# Side-chain swaps in an antibody Fv against a YwqK family antitoxin

The target was the toxin-antitoxin system YwqK family antitoxin from Hahella sp. KA22.

Target sequence, possibly one domain of the protein: MRKGSAMSQIDESLLEFNDDDLLVFEGKPYTGETFLNYAGGNIKRAMSYDNGLPSGCCKEWYESGQLKREWLAVRSQGASEEKQYYENGVTLSIRLTEHNIETSYEKYNESGELVEQRKLEANSPMAKVLERMRNVHA

Starting Fv, with its heavy chain (HC) and light chain (LC) each numbered sequentially: VH: EVQLVESGGGLVQPGGSLKLSCAASGFTLTYLAIHWVRQASGKGLEWVGRINAKLAGGATAYAASMRGRLTISRDDSKNTAFLQMNSLKSDDTAMYYCVIPAGSSQFQWGQGTLVTVSS VL: DIVMTQSPLSLSVTPGEPASISCRSSQSLLDDDGKTRLEWYLQKPGQSPQPLIYLASRRASGVPDRFSGSGSGTDFTLKIIRVEAEDAGTYYCMQNLYSSLTFGQGTRLEIK

The predicted pose of the binder on its target:
């Protein structure tokens, strides 16, 4: 925990990934928050890590400070939602995953109109994998 | 709608102190860096210092000419930044602006607040 | 420390004629993302600075197309194709790549 902060955070540019793709700080897999800045000092990205893997709320911003992307990082199981936005705040896309399987995807144009859609087909091979994963973890 | 409003300027004697405020409305300062820039009458623009967003590390930086005499702080719950100036000198007399990055590498400026350091 | 140098420091122009202002930085303003972080501002008497150009060559919202910016690396130019009376004021270049905002000395444009 960093002094004077309720939330520890480290500049992501000071950290490296090891050969196992774990984020490392002072020789150990990192647990805590990270940030990355634009040149003008505005925040670009905020990540949450648990033992070197993304875990929890993650966000990216445009240089304007407008939200660009937000997602829930999940280590192994569970449902997750990723939203992306145009710089004017209109939703660009929504992606749902469960057990690392995409269950739906929607993309919108800048007028807010749906322009692309994918949905996991009920009898597809991946839908069967998802059902097995649900049963193992239920 | 979107505004930056500086306040707290005025007349102060040499050696005195003054705290300036920069209040934002119509948008949120929480994710933004906040810069202070000054301009003496008839002179050019001079950067004074900056504070980064808290989520971006909250680091401050100051112009060498102001070394040891300034503290920049922020209160994101009040959507406001502050410039504390100490040991004021007559050559600190200037219009003080807050300046924020406002998208696409552009900056938004407030209207300024005048600081006069005189006996 | 980065130094921004403008020339000329003063310019007197007949309405309808072109104007050109140079700005030179002591270090490259090319960022790692490929963007060149140089801006131009106009300050009219009694006002705060108004944005004109960002990223070296892009016009800010509401800026007439008679204004253009060019240059890369360390050498930059602001041009006005046909100067109008409302263009009078002081022009500043500014870098926003390094930890500070550094301004040129300013170029005062007067209309004859």

Nothing here was measured; every structure and every effect on binding is a prediction.

## 1. HC Gly103Lys

HC Gly103Lys, in CDR-H3, left predicted affinity about the same. The starting Fv could not be placed reliably on the target, so the glycine had no contacts to compare. The lysine only grazed target Ser64, which may be why a long, charged side chain made so little difference. The starting Fv remained the running best.

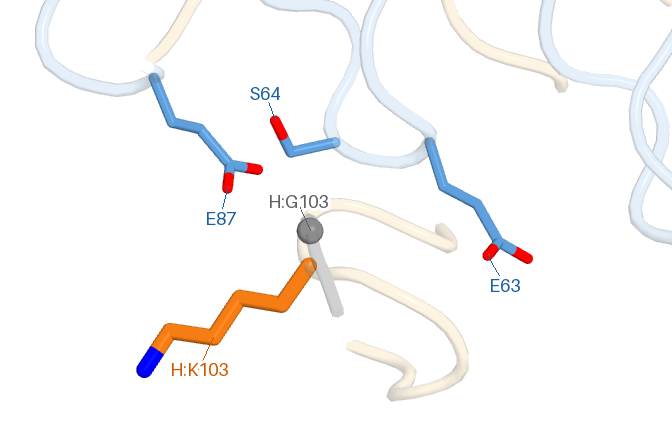
HC Gly103Lys, with the old side chain in gray, the new one in orange, and target Glu63, Ser64 and Glu87 in blue. These views use one predicted model apiece and draw its polar contacts as dashes; the text counts only contacts that most of the models share.

## 2. LC Ser99Asp

LC Ser99Asp, in CDR-L3, gave a predicted gain. The Fv now had a defined position on the target, yet the negatively charged aspartate made no lasting contact with it, so direct contacts did not explain the improvement. The swap was carried forward in the new running best.

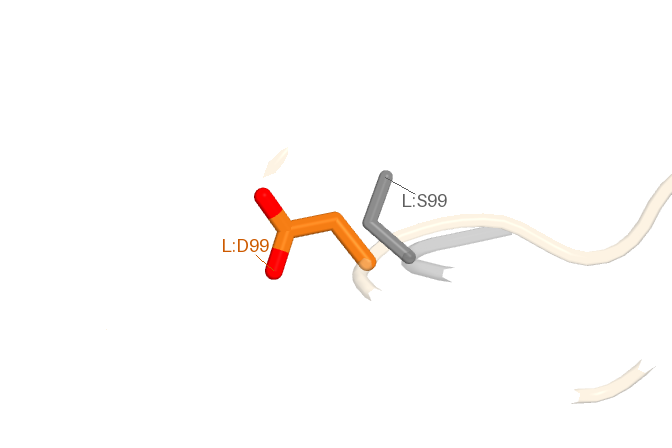
LC Ser99Asp, with no target residue near enough to be drawn.

## 3. HC Leu32Lys

HC Leu32Lys, in CDR-H1, scored far below the running best. The leucine had rested against target Asn42, whereas the lysine design had no reliable binding mode. Charged groups are costly to remove from water, and this site may have offered too little in return. Leucine stayed.

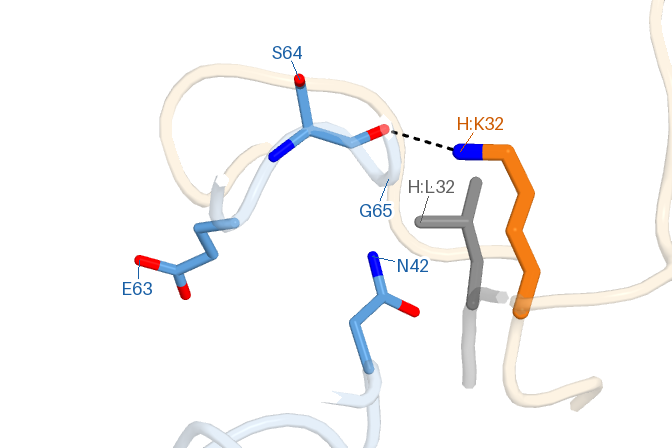
HC Leu32Lys beside target Asn42, Glu63, Ser64 and Gly65.

## 4. LC Leu97Ile

With LC Leu97Ile, in CDR-L3, computed binding went down sharply. The leucine had only brushed target Ala39, but with its isomer the Fv could no longer be placed with confidence. Isoleucine branches closer to the backbone and might have disturbed the loop, since so faint a contact could hardly explain the loss. The swap was dropped.

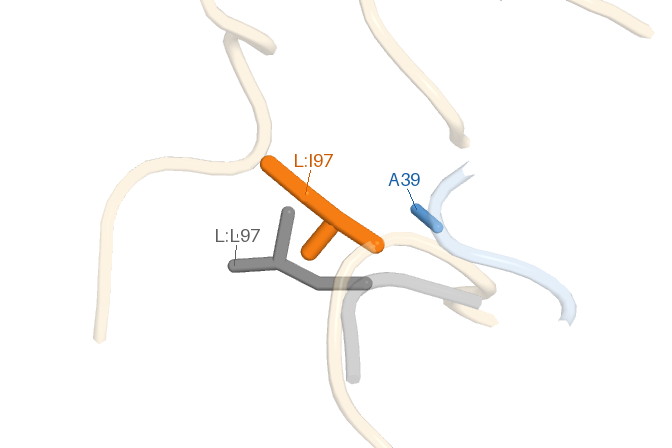
LC Leu97Ile near target Ala39.

## 5. HC Gly57Asn

HC Gly57Asn, in CDR-H2, made predicted affinity much higher. The glycine had scarcely reached target Phe35, while the asparagine formed a hydrogen bond to the backbone of target Gln9. An amide side chain suits such a loop residue, whose backbone groups are often free to take a partner.

The wider interface shifted too. HC Ala53 now packed against target Ile43, HC Ala56 moved from target Ile43 to Phe35, and LC Asp31 met target Ala39. HC Tyr31 lost its packing with target Ile43, as did HC Asn52 with target Gly41. The gain may have come from both the new bond and the altered fit. This design, carrying HC Gly57Asn/LC Ser99Asp, became the running best.

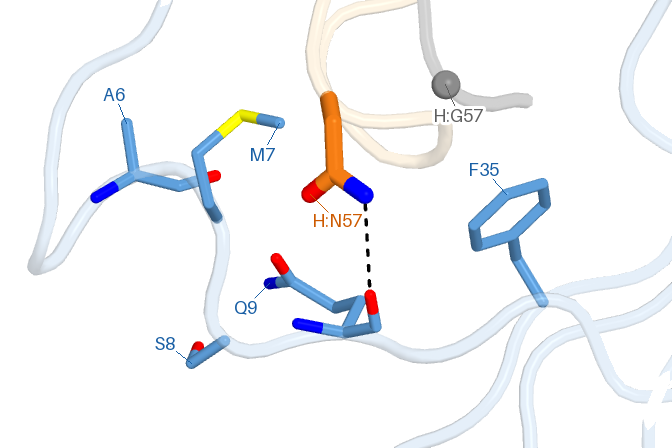
HC Gly57Asn with target Ala6, Met7, Ser8, Gln9 and Phe35.

## 6. LC Leu97Met

LC Leu97Met was computed to be unfavorable. In the running best, the leucine lightly touched target Ala39 and Gly40; methionine grazed only Ala39. Elsewhere, HC His35 gained a hydrogen bond to the backbone of target Gly40, and LC Lys35 gained a salt bridge with target Glu63. These apparently did not make up for losing the packing of LC Asp31 against target Ala39 and the salt bridge from LC Asp33 to target Lys44. Leucine was retained.

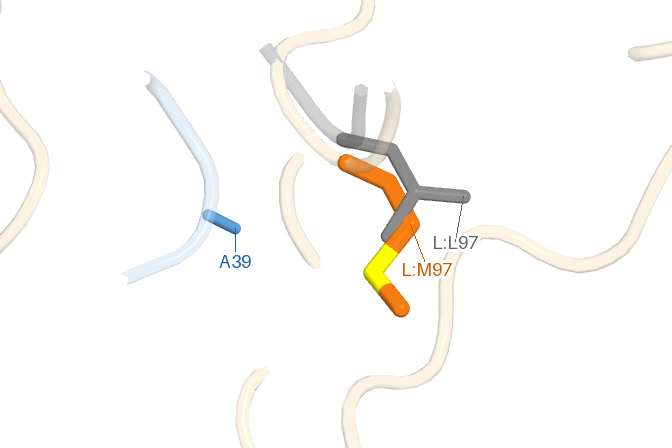
LC Leu97Met next to target Ala39.

## 7. LC Asp31Ser

LC Asp31Ser, in CDR-L1, brought a large predicted loss. The aspartate had lain against target Ala39, but the smaller, neutral serine held no steady contact. Nearby LC Asp33 lost its salt bridge with target Lys44, suggesting that the aspartate at 31 helped position this loop.

The effects reached the other chain, where HC Ala53 and Leu55 both came away from target Ile43. HC Tyr31 packed there instead, and HC Pro101 gained packing and a backbone hydrogen bond with target Asn42. The running best was unchanged.

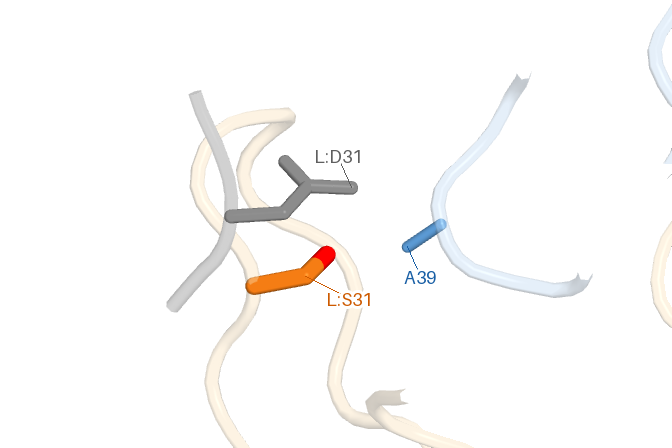
LC Asp31Ser alongside target Ala39.

## 8. HC Ala56Val

Predicted affinity was far lower with HC Ala56Val, in CDR-H2. The alanine had sat against Phe35 on a target strand, and with valine no dependable placement emerged. Both side chains are nonpolar, so the likely problem was fitting two extra methyl groups close to the backbone. Alanine was kept.

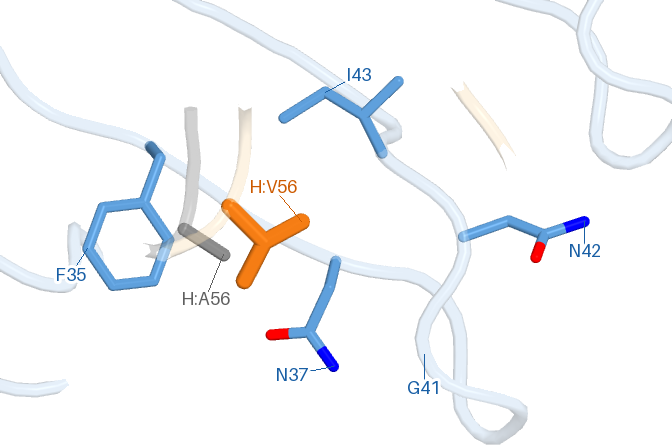
HC Ala56Val with target Phe35, Asn37, Gly41, Asn42 and Ile43.

## 9. HC Tyr31Met

HC Tyr31Met, in CDR-H1, was computed to be strongly unfavorable. The tyrosine had packed against target Trp61 while its backbone hydrogen-bonded to that of target Ile43. Methionine packed against both residues but lacked the bond, so the flat aromatic ring may have helped align the two backbones.

HC His35 gained a hydrogen bond to the backbone of target Gly40, and HC Pro101 again engaged target Asn42. Meanwhile, HC Ala53 left target Ile43 and LC Asp31 left target Ala39. The swap was discarded.

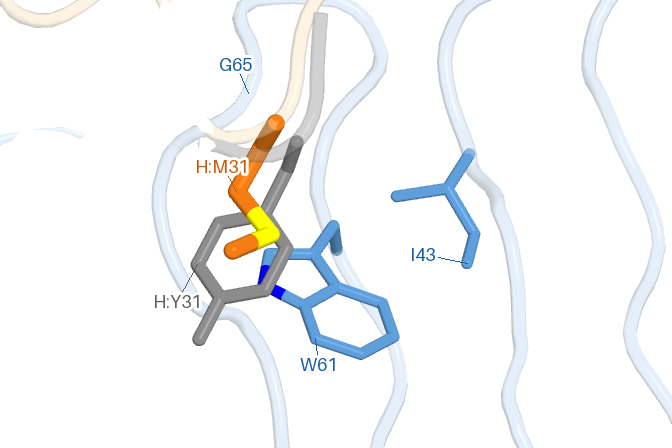
HC Tyr31Met beside target Ile43, Trp61 and Gly65.

## 10. HC Ala53Gly

HC Ala53Gly, in CDR-H2, sent computed binding steeply down. The alanine had packed against target Ile43, and without its methyl group the Fv had no convincing position on the target. Glycine removes nonpolar surface and also loosens the backbone, and either could have mattered. The running best kept its alanine.

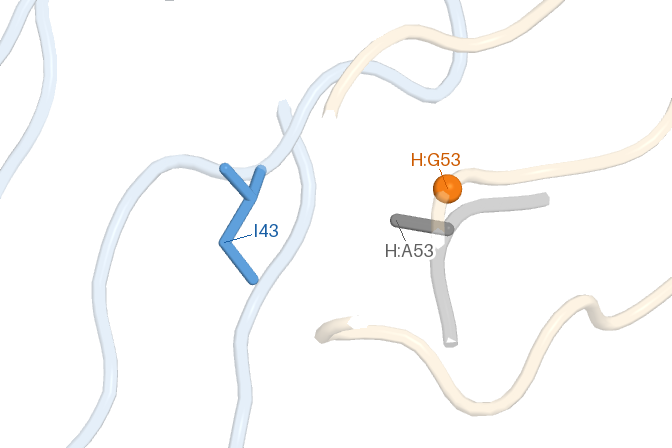
HC Ala53Gly near target Ile43.

## 11. HC Ala56Met

The HC Ala56Met design scored far below the running best. Where alanine had packed against target Phe35 alone, methionine also reached Asn37 and Ile43. HC Tyr31 gained packing with target Ile43 and HC Pro101 engaged target Asn42, but HC Ala53 lost its hold on Ile43. Together with the valine result, this suggested that extra bulk at 56 upset the surrounding fit, even when it touched more of the target. Methionine was not carried forward.

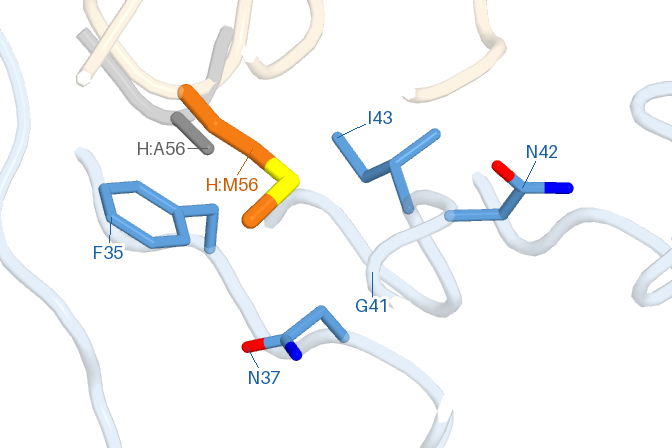
HC Ala56Met among target Phe35, Asn37, Gly41, Asn42 and Ile43.

## 12. HC Ala33His

HC Ala33His, in CDR-H1, produced a large predicted loss. The alanine had nestled against target Gly41 and made a backbone hydrogen bond to target Asn42. The histidine design yielded no trustworthy complex, plausibly because an imidazole ring could not fit where the two loops approached so closely. Alanine stayed.

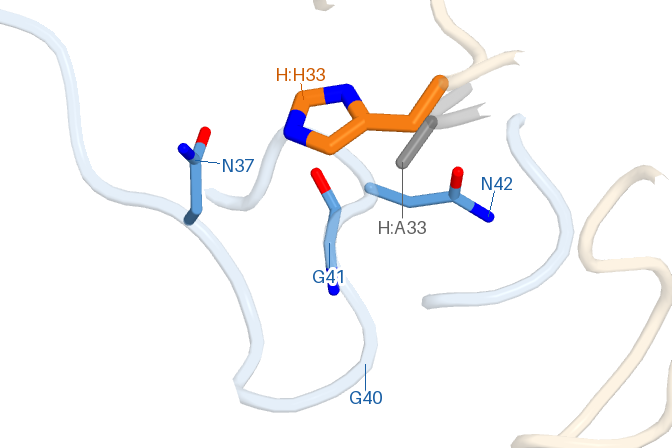
HC Ala33His with target Asn37, Gly40, Gly41 and Asn42.

## 13. HC Leu32Asn

HC Leu32Asn lowered predicted affinity. Like leucine, asparagine packed against target Asn42, and it added a hydrogen bond to the backbone of target Ser64. HC Tyr31, His35 and Pro101 also gained contacts, yet HC Ala53 again parted from target Ile43, and LC Asp31 from target Ala39. Since lysine had also scored below leucine, the position seemed to prefer a nonpolar side chain. The swap was set aside.

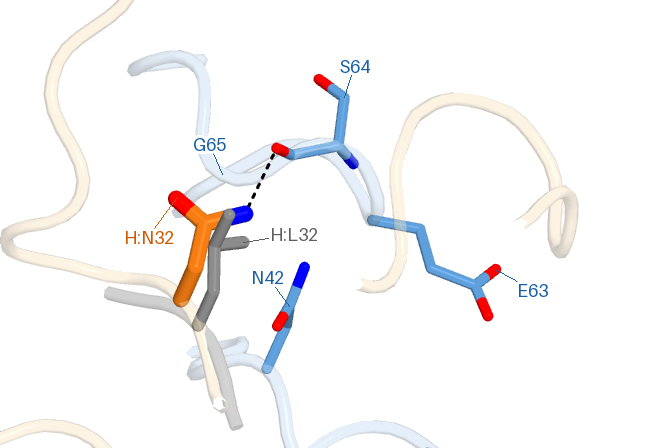
HC Leu32Asn near target Asn42, Glu63, Ser64 and Gly65.

## 14. LC Leu97Tyr

With LC Leu97Tyr, computed binding went down. Leucine had skimmed target Ala39 and Gly40, while the larger tyrosine skimmed only Ala39, a difference that explained little. Isoleucine, methionine and tyrosine had all fallen short, so leucine's shape may have mattered within the Fv itself. The running best stood.

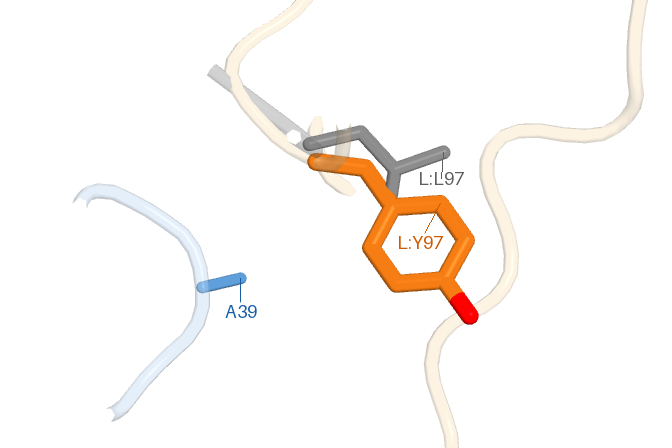
LC Leu97Tyr beside target Ala39.

## The final design and what the predictions favored

The best design overall was design 5, HC Gly57Asn/LC Ser99Asp. It scored far above the starting Fv, and its interface was predicted with moderate confidence.

Final sequence: VH: EVQLVESGGGLVQPGGSLKLSCAASGFTLTYLAIHWVRQASGKGLEWVGRINAKLANGATAYAASMRGRLTISRDDSKNTAFLQMNSLKSDDTAMYYCVIPAGSSQFQWGQGTLVTVSS VL: DIVMTQSPLSLSVTPGEPASISCRSSQSLLDDDGKTRLEWYLQKPGQSPQPLIYLASRRASGVPDRFSGSGSGTDFTLKIIRVEAEDAGTYYCMQNLYDSLTFGQGTRLEIK

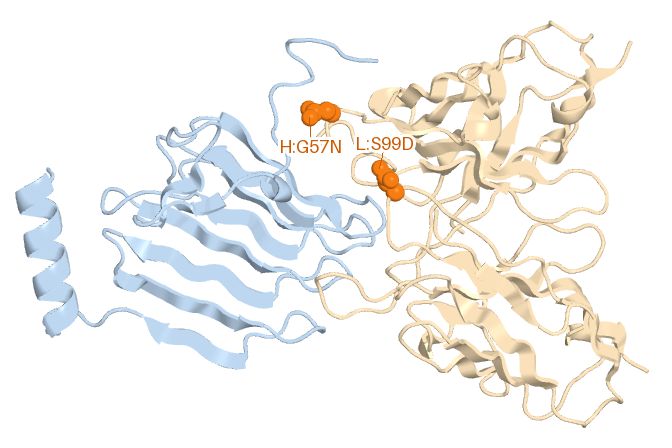
The final complex, with the target in pale blue, the Fv in pale orange, and the HC Gly57Asn/LC Ser99Asp side chains as orange spheres.

The predictions favored a close fit around the target loop from Ala39 to Ile43 and the neighboring strands. Alanine suited HC positions 33, 53 and 56, facing target Gly41, Ile43 and Phe35, respectively. Larger residues completed the packing: aromatic HC Tyr31 against target Trp61, nonpolar HC Leu32 against target Asn42, and HC Leu55, which was never varied, against target Ile43 and Trp61.

Among polar residues, the predictions favored HC Asn57 for bonding to the backbone of target Gln9, LC Asp31 against target Ala39, and LC Asp99 despite its lack of a steady contact. Salt bridges joined LC Asp33 to target Lys44 and LC Arg37 to target Glu63, and HC Gln106 rested on target Ser64, though no swap tested these three.

The swaps to avoid, by these predictions, added bulk at HC 33 or 56, removed the methyl at HC 53, put charge or polarity at HC 32, or replaced HC Tyr31, LC Asp31 or LC Leu97. Extra contacts alone were a poor guide: designs that gained them while separating HC Ala53 from target Ile43, or LC Asp31 from target Ala39, consistently scored below the running best.